The target, a Dabb family protein from an unclassified Streptomyces: MTRWVALLPADNTEAYSKAATGPGVVSGSAAADLPGSFGGTGATWDVSAERTPAGIAAAAGLPEPLDTVALAPVRGRCVPLLGPRVKRTLLLAVRPGTPSALVRRLEADLIAMPDHISIIRSWSLSRVAQTHTTSRWTHVWEQEYADVQGLTGEYLGHPFHWTCVDRWFDGEIPTAGIVEPRLVHVFRWSRRPVLVPL

The starting design, a 76-residue minibinder: MSKPEKLAQLQKENIKEIEKLLKENDEEIYDITKPMMLGSKIMFNPVKLTKKELERRLKFLKNNAKLFEIFKKMLQ

Computed backbone of the complex, before any changes:
């Protein structure tokens, strides 16, 4: 059973959500990316299945996603929200050739964020698996929030974020700026939890 | 001044701006500018907030100065 993140055009998301049914599919939901998202394609489809998102879409007569990554979980935590939530997805690429010890330090700092930033509810850090993807993404950093202000105001504006974490993304810091500047930073409403127990 | 120190100072200025808005006005929607770090840059994002959202932001910003000093030490 694999979790997938797929990037879609903004239209017809309900059809993709409905298509994520049947044998070998646990769940799937899609919605248009909210204002403030950048680097995506208009909508995000979160799928838990043994089949690829492209295969699920094809069986339903839908165009295949514009980009797709398979997730290999590193660490996560499920903190249930009872109502609708904002699901945030960050796709990022660590520069090729970065020493693994340095990559593990980036991962540790990301994993530490929920301990310092209580507005984060459920969260998951994954490495990108090498199956059924042509993208160069190396990691997927995911969270759920009760509302948009929790993400765009409080997570992004938290001192731990911009002191301890943002340095990994800053190309002006040679010993720390290991993340390539192109990112997919997308967030959308979800009626049901996307992040569930590992 | 480092980018984190610059951002911390901008957030303190944002506190003063918000306190003034709430004291002098009673609006449904407030326009403010949020300083934030995006990639390697400090950006200024205009936002529209309800009064409740603005009060929530003020509380958040007031706590940030103490948190900044803690996390700055962690980088040493």
């Amino acid at each position: 059973m694999t979790r997938w993140v797929a990037l879609l055009p903004a239209d017809n998301t309900e059809a993709y959500s409905k298509a994520a049914t049947g044998p070998g599919v646990v769940s799937g939901s899609a919605a248009a990316d909210l204002p403030g998202s950048f680097g995506g394609t208009g909508a995000t489809w979160d799928v838990s299945a043994e089949r690829t998102p492209a295969g699920i879409a094809a069986a339903a007569g839908l165009p295949e996603p514009l980009d797709t990554v398979a997730l290999a979980p590193v660490r996560g935590r499920c903190v249930p929200l009872l109502g609708p939530r904002v699901k945030r997805t960050l796709l990022l690429a660590v520069r090729p050739g970065t020493p693994s010890a340095l990559v593990r330090r980036l991962e540790a700092d990301l994993i530490a964020m929920p301990d310092h930033i209580s507005i984060i509810r459920s969260w998951s850090l994954s490495r990108v698996a090498q199956t059924h993807t042509t993208s160069r993404w190396t990691h997927v950093w995911e969270q759920e929030y009760a509302d948009v202000q929790g993400l765009t105001g409080e997570y992004l504006g938290h001192p731990f974020h911009w002191t301890c974490v943002d340095r990994w993304f800053d190309g002006e810091i040679p010993t720390a700026g290991i993340v390539e500047p192109r990112l997919v930073h997308v967030f959308r409403w979800s009626r049901r939890p996307v992040l569930v127990p590992l | 001044m480092s980018k984190p120190e610059k951002l911390a100072q901008l957030q303190k200025e944002n506190i003063k701006e918000i306190e003034k808005l709430l004291k002098e006005n009673d609006e449904e929607i407030y326009d403010i500018t949020k300083p934030m770090m995006l990639g390697s840059k400090i950006m200024f994002n205009p936002v529209k907030l309800t009064k409740k959202e603005l009060e929530r932001r003020l509380k958040f910003l007031k706590n940030n100065a103490k948190l900044f000093e803690i996390f700055k030490k962690m980088l040493q």

The site centered on a stretch of target helices and loops from D147 to E172. The binder's first helix lay against target W162, its first strand reached target L156 and F38, and its second helix covered the largely nonpolar surface around target P159, F160 and T163. At the edges, binder K3 and R56 paired with acidic side chains. Below, residues numbered above 76 are the target's, and the rest are the binder's unless stated otherwise.

All structures and effects on binding described here came from computer prediction, and none was measured in a laboratory.

## Round 1: positions 7, 53 and 60

What L to I at position 7, E to F at position 53 and F to M at position 60 did, basically, was reduce predicted binding sharply. L7 had rested on W162, E53 on Q149, and F60 on E154, G157 and H158. The variant could not be placed reliably on the target, and no single mutation could be blamed. The starting design was kept.

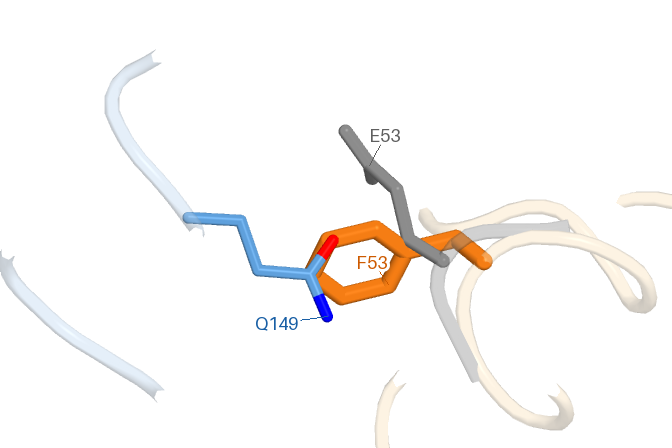
E to F at position 53 near target Q149, overlaid on the earlier pose, with the old side chain gray, the new one orange and the target blue. In every panel, a dashed line is a polar contact in that particular model; a bond that most other predictions lack is treated as absent in the text.

## Round 2: position 57

Given R to K at position 57, the variant was expected to fall far short of the starting design in binding the target. R57, in the second helix, had only grazed Q149 and G153, and lysine preserved its charge. Yet no dependable binding arrangement emerged, a loss those light contacts did not explain.

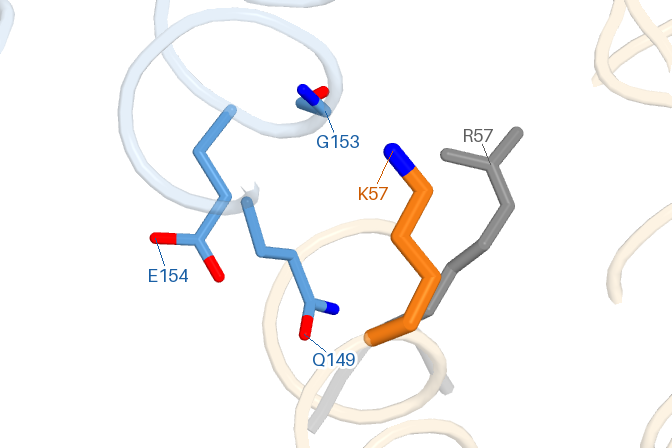
R to K at position 57, overlaid on the earlier pose, with target Q149, G153 and E154.

## Round 3: position 4

Relative to the starting design, P to S at position 4 greatly weakened the predicted association. P4, in the first helix, had sat against W162 and T163, whereas the variant's placement was uncertain. A small polar serine probably replaced proline's rigid, nonpolar ring poorly beside the tryptophan.

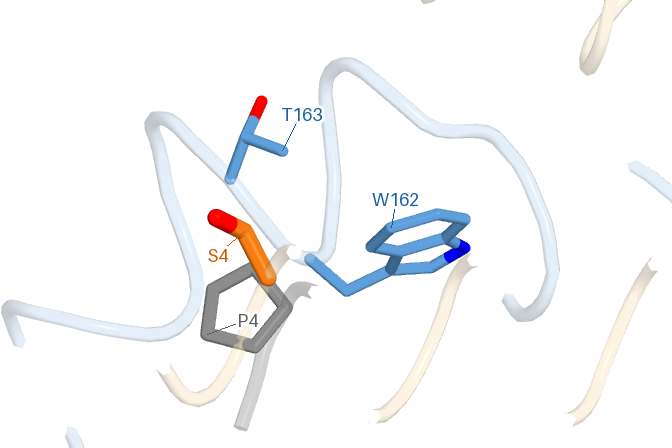
P to S at position 4, overlaid on the earlier pose, with target W162 and T163.

## Round 4: positions 40, 71 and 75

In the variant with S to G at position 40, F to Y at position 71 and L to N at position 75, the modelled interaction was strengthened. In the binder's loop, S40 had touched D170, while G40 made a backbone hydrogen bond to D166. In the second helix, Y71 kept a ring against H116, P159, F160 and T163, exchanged H158 for C164, and added a hydrogen bond to H116. N75 replaced leucine's packing against T163 and C164 with hydrogen bonds to R167 and the T163 backbone.

Each position gained hydrogen bonding, so the credit could not be divided from this round alone. All three mutations were carried forward in the best design so far.

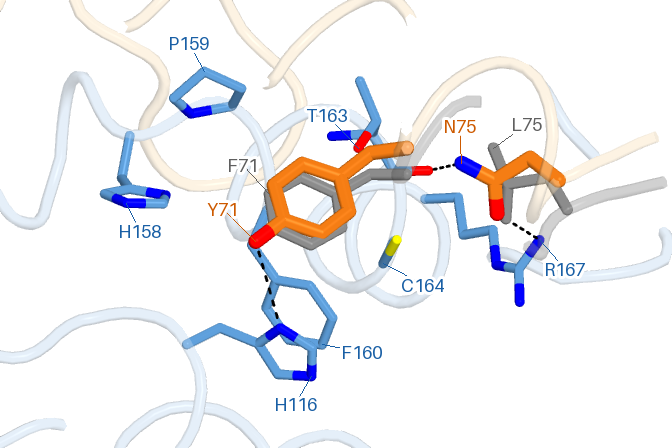
F to Y at position 71 and L to N at position 75, with target residues including H116, T163 and R167.

## Round 5: position 71

Against the best design so far, Y to N at position 71 was predicted to leave a much poorer binder. Asparagine lost the bond to H116 and only brushed P159, F160 and T163. It was apparently too short and polar to cover this patch as a ring did.

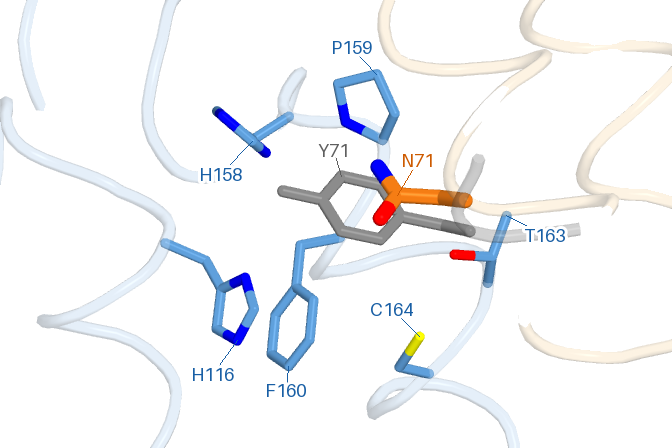
Y to N at position 71, with target residues including H116, P159, F160 and T163.

## Round 6: positions 4, 36 and 60

Together, P to N at position 4, M to I at position 36 and F to Q at position 60 were predicted to weaken binding severely. The binder sat differently: residue 4 moved from W162 and T163 to Q149, residue 36 lost L156, and residue 60 left E154, G157 and H158 to skim D166. Replacing two nonpolar rings with amides may have undone the original fit, but the effects were not separable.

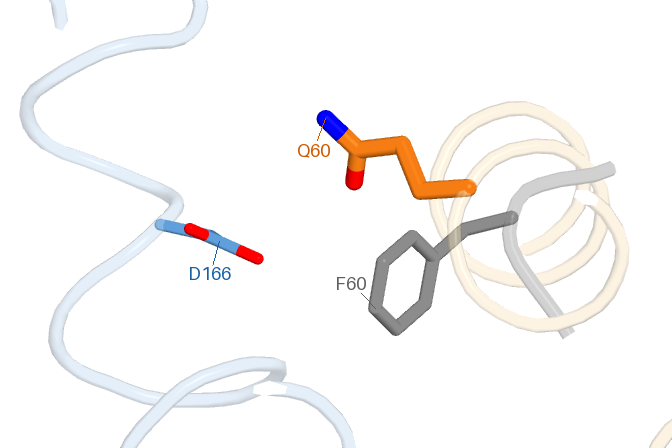
F to Q at position 60 near target D166, with the old binder overlaid on the new pose.

## Round 7: position 53

What E to L at position 53 did was cut predicted binding drastically. E53, in the second helix, had no lasting target contact in the best design so far, yet the leucine variant could not be positioned with confidence. The contacts offered no explanation.

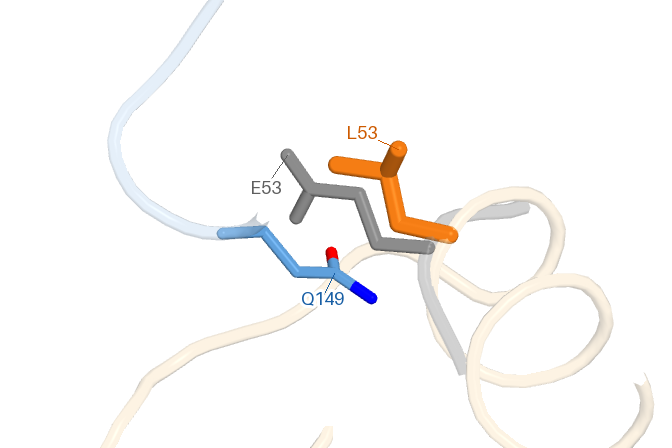
E to L at position 53 near target Q149, overlaid on the earlier pose.

## Round 8: positions 11, 37 and 60

Given Q to I at position 11, M to A at position 37 and F to Y at position 60, the variant was expected to bind far less well than the best design so far. I11 touched W162 but gave up glutamine's hydrogen bond to the G157 backbone. A37 kept methionine's partners, L156, W162 and D166, with a much smaller side chain. Y60 bonded to the E154 backbone but left G157 and H158. Elsewhere, R56 lost its salt bridges to D147 and E154, and Y71 lost C164. Several losses plausibly added up.

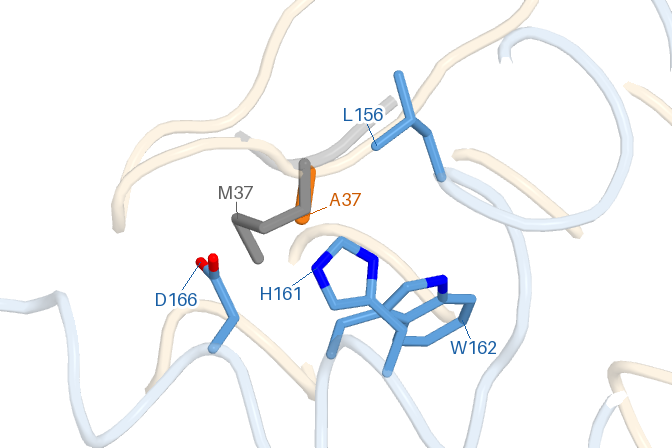
M to A at position 37, with target L156, H161, W162 and D166.

## Round 9: position 71

Relative to the best design so far, Y to F at position 71 weakened the computed association. The ring still covered H116, P159, F160 and T163, but without the hydroxyl it made no hydrogen bond to H116. This reversal isolated tyrosine as a contributor in round 4. The loss was milder than with asparagine, suggesting that the ring did most of the work and the hydroxyl added to it.

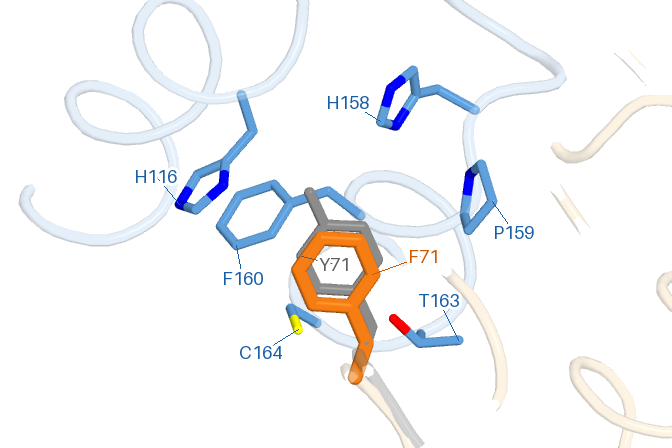
Y to F at position 71, with target residues including H116, H158, P159 and F160.

## Round 10: position 60

With F to R at position 60, the predicted interaction was weakened. Arginine kept contact with E154 but not with G157 or H158, and R56 lost both salt bridges, although K3 gained packing against D170. A positive charge might seem suited to E154, but it may have competed with R56, one helical turn away, while covering the surface less well than the flat ring.

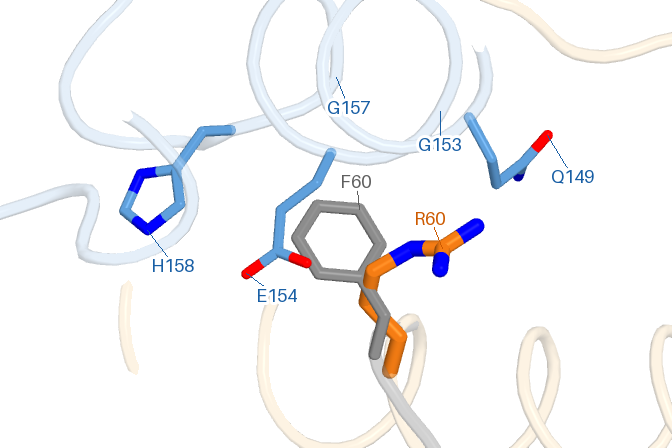
F to R at position 60, with target residues including E154, G157 and H158.

## Round 11: positions 8, 41 and 53

Against the best design so far, A to K at position 8, K to N at position 41 and E to Q at position 53 were predicted to give a far poorer binder. K8 lost alanine's contact with W162, while N41 and Q53 made only glancing contacts. N64 lost its bond to the G157 backbone, though N75 gained packing against T163. A long, charged lysine may have fitted badly beside W162, but it was not tested alone.

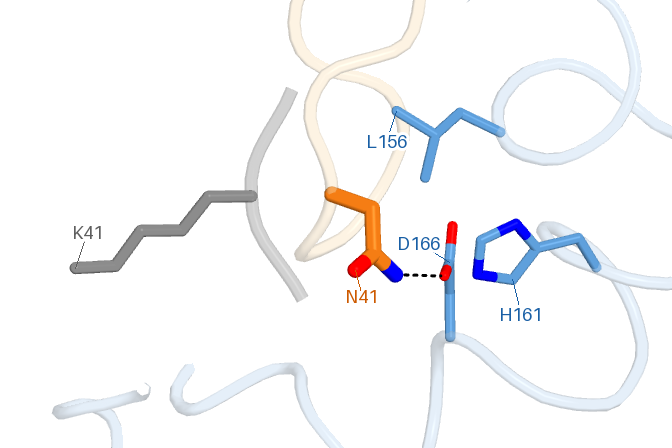
K to N at position 41 near target L156, H161 and D166, with the old binder overlaid on the new pose.

## Round 12: position 40

In the computational screen, G to N at position 40 was predicted to weaken binding. Like the original serine, asparagine leaned on D170 and lacked the backbone bond to D166. The backbone bond from M37 to L156 also disappeared, as did the contacts of L38 with H185 and Y71 with C164. Glycine probably allowed a loop shape that residues with side chains adopted less easily.

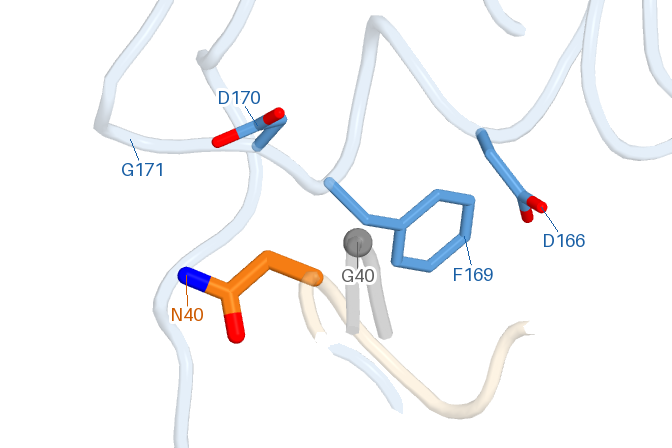
G to N at position 40, with target D166, F169, D170 and G171.

## Round 13: positions 38, 64 and 68

The effect of L to F at position 38, N to S at position 64 and F to D at position 68 was a steep drop in predicted binding. L38 had nestled against L156 and H185, N64 had bonded to the G157 backbone, and F68 had covered W162 and T163. No reliable complex emerged afterward. Burying a charged aspartate beside W162 was one plausible cost, though any of the three mutations could have contributed.

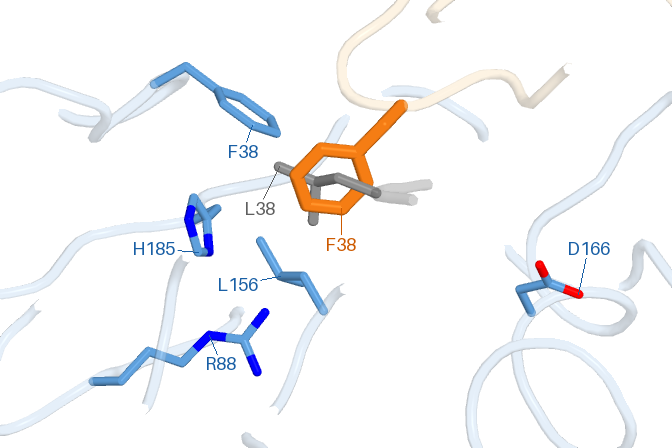
L to F at binder position 38, with the target's F38, R88, L156, D166 and H185.

## Round 14: position 39

Given G to W at position 39, the variant was expected to roughly equal the best design so far in binding. Glycine had scarcely reached the target from the loop, whereas tryptophan lay against target F38, F169, L183 and H185. However, M37 lost its backbone bond to L156 and L38 lost H185, which may have cancelled the gain. Glycine was kept.

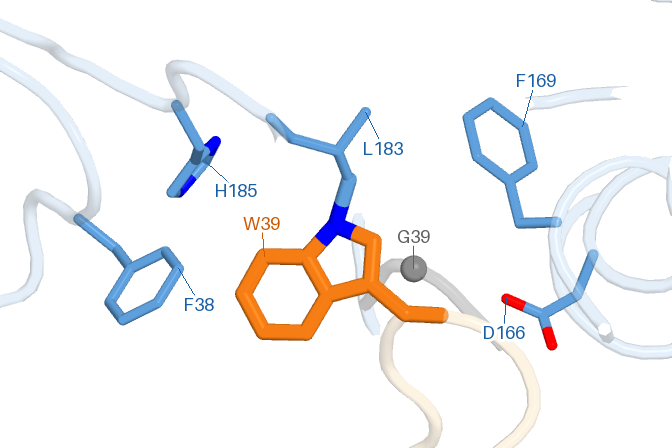
G to W at position 39, with target F38, D166, F169, L183 and H185.

## Round 15: position 7

Relative to the best design so far, L to M at position 7 strengthened the predicted association. Both side chains met W162 from the first helix, and the one new contact was a backbone hydrogen bond from M37 to H161. Flexible, unbranched methionine may have fitted the tryptophan better and let the strand settle. The mutation was carried forward.

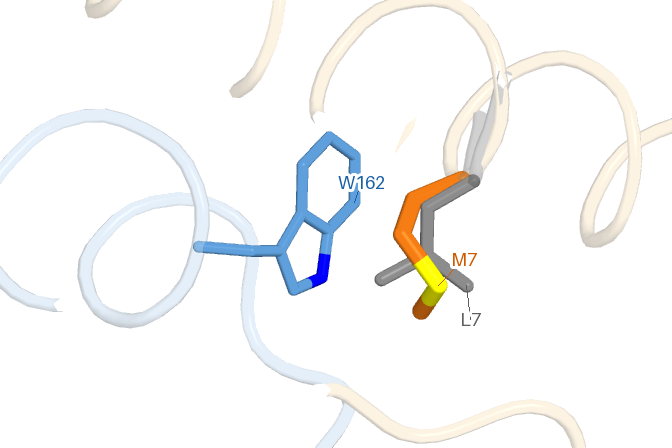
L to M at position 7, with target W162.

## Round 16: position 3

In the variant with K to R at position 3, the modelled interaction was essentially preserved. Arginine retained lysine's salt bridges with D170 and E172, suggesting that positive charge mattered more than shape at this acidic edge. Lysine stayed.

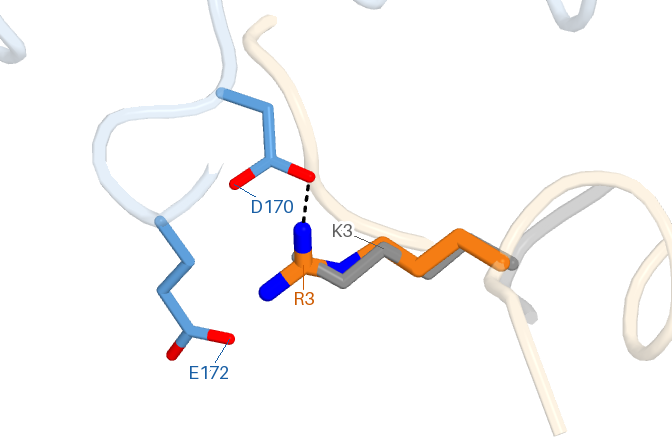
K to R at position 3, with target D170 and E172.

## Round 17: position 41

Against the best design so far, K to A at position 41 was predicted to leave binding about the same. K41, in the second strand, had only skimmed D166, so alanine's lack of contact probably cost little. Elsewhere, Q11 gained contact with W162, while the bonds from K34 to Q149 and M37 to H161 were lost. The mutation was not adopted.

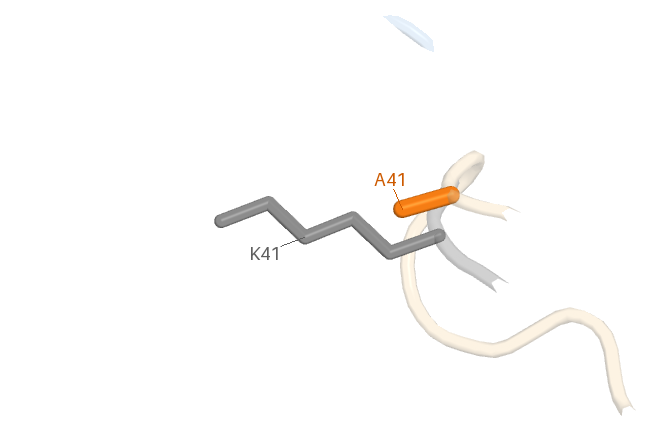
K to A at position 41, with no target residue near enough to draw.

## Round 18: positions 34, 68 and 71

In the screen, K to S at position 34, F to W at position 68 and Y to F at position 71 were predicted to leave binding nearly unchanged. S34 lost lysine's contacts with Q149 and G153, W68 stayed on W162 and T163, and F71 touched only T163. The bonds from N75 to R167 and R57 to G153 also went. Since F71 alone had been unfavorable in round 9, the larger ring at 68 may have compensated, but S34 and the presence of M7 left this uncertain. These mutations were not kept.

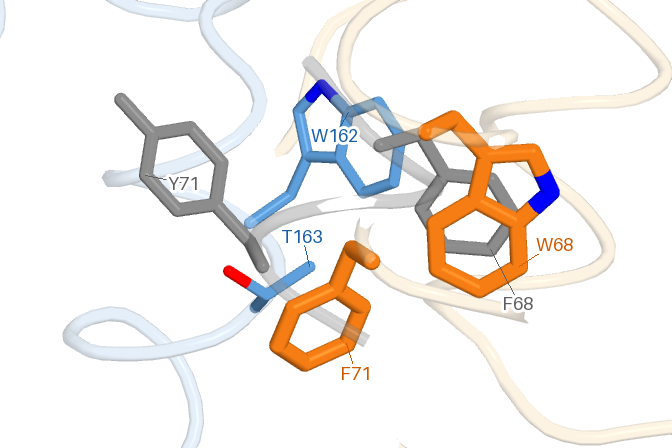
Y to F at position 71 and F to W at position 68 near target W162 and T163, with the old binder overlaid on the new pose.

## The final design and its lessons

The best design overall came from round 15: MSKPEKMAQLQKENIKEIEKLLKENDEEIYDITKPMMLGGKIMFNPVKLTKKELERRLKFLKNNAKLFEIYKKMNQ

It carried M7, G40, Y71 and N75, had a confidently modelled interface, and was predicted to bind far better than the start.

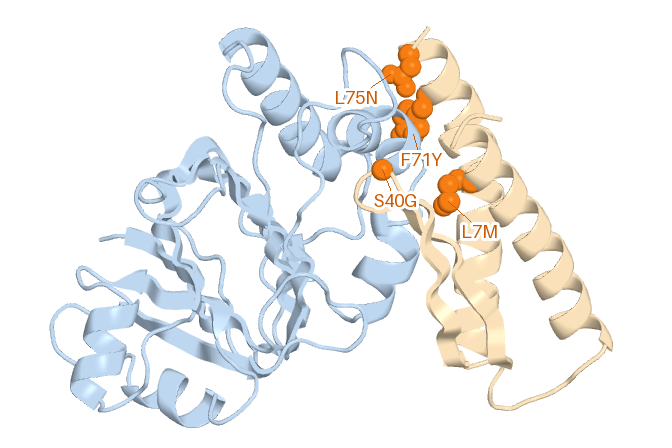
The final complex, with the target pale blue, the binder pale orange and the side chains that differ from the start as orange spheres.

The predictions favored nonpolar cover for target W162, supplied by binder P4, M7, A8, M37 and an aromatic ring at 68. Along the second helix, they favored phenylalanine at 60, against G157 and H158, and tyrosine at 71, covering P159 and F160 while bonding to H116. Around this core, they favored glycine at 40 for its backbone bond to D166, and accepted either lysine or arginine at 3, facing D170 and E172. N75 bonded to T163 and R167, though its contribution was never isolated.

Extra bulk at 39 and a shorter side chain at 41 brought no predicted gain. The changes to avoid, according to the predictions, were small polar residues at 4 or 71, arginine at 60 and asparagine at 40, along with the replacements tried for E53 and R57, which mattered more than their contacts suggested.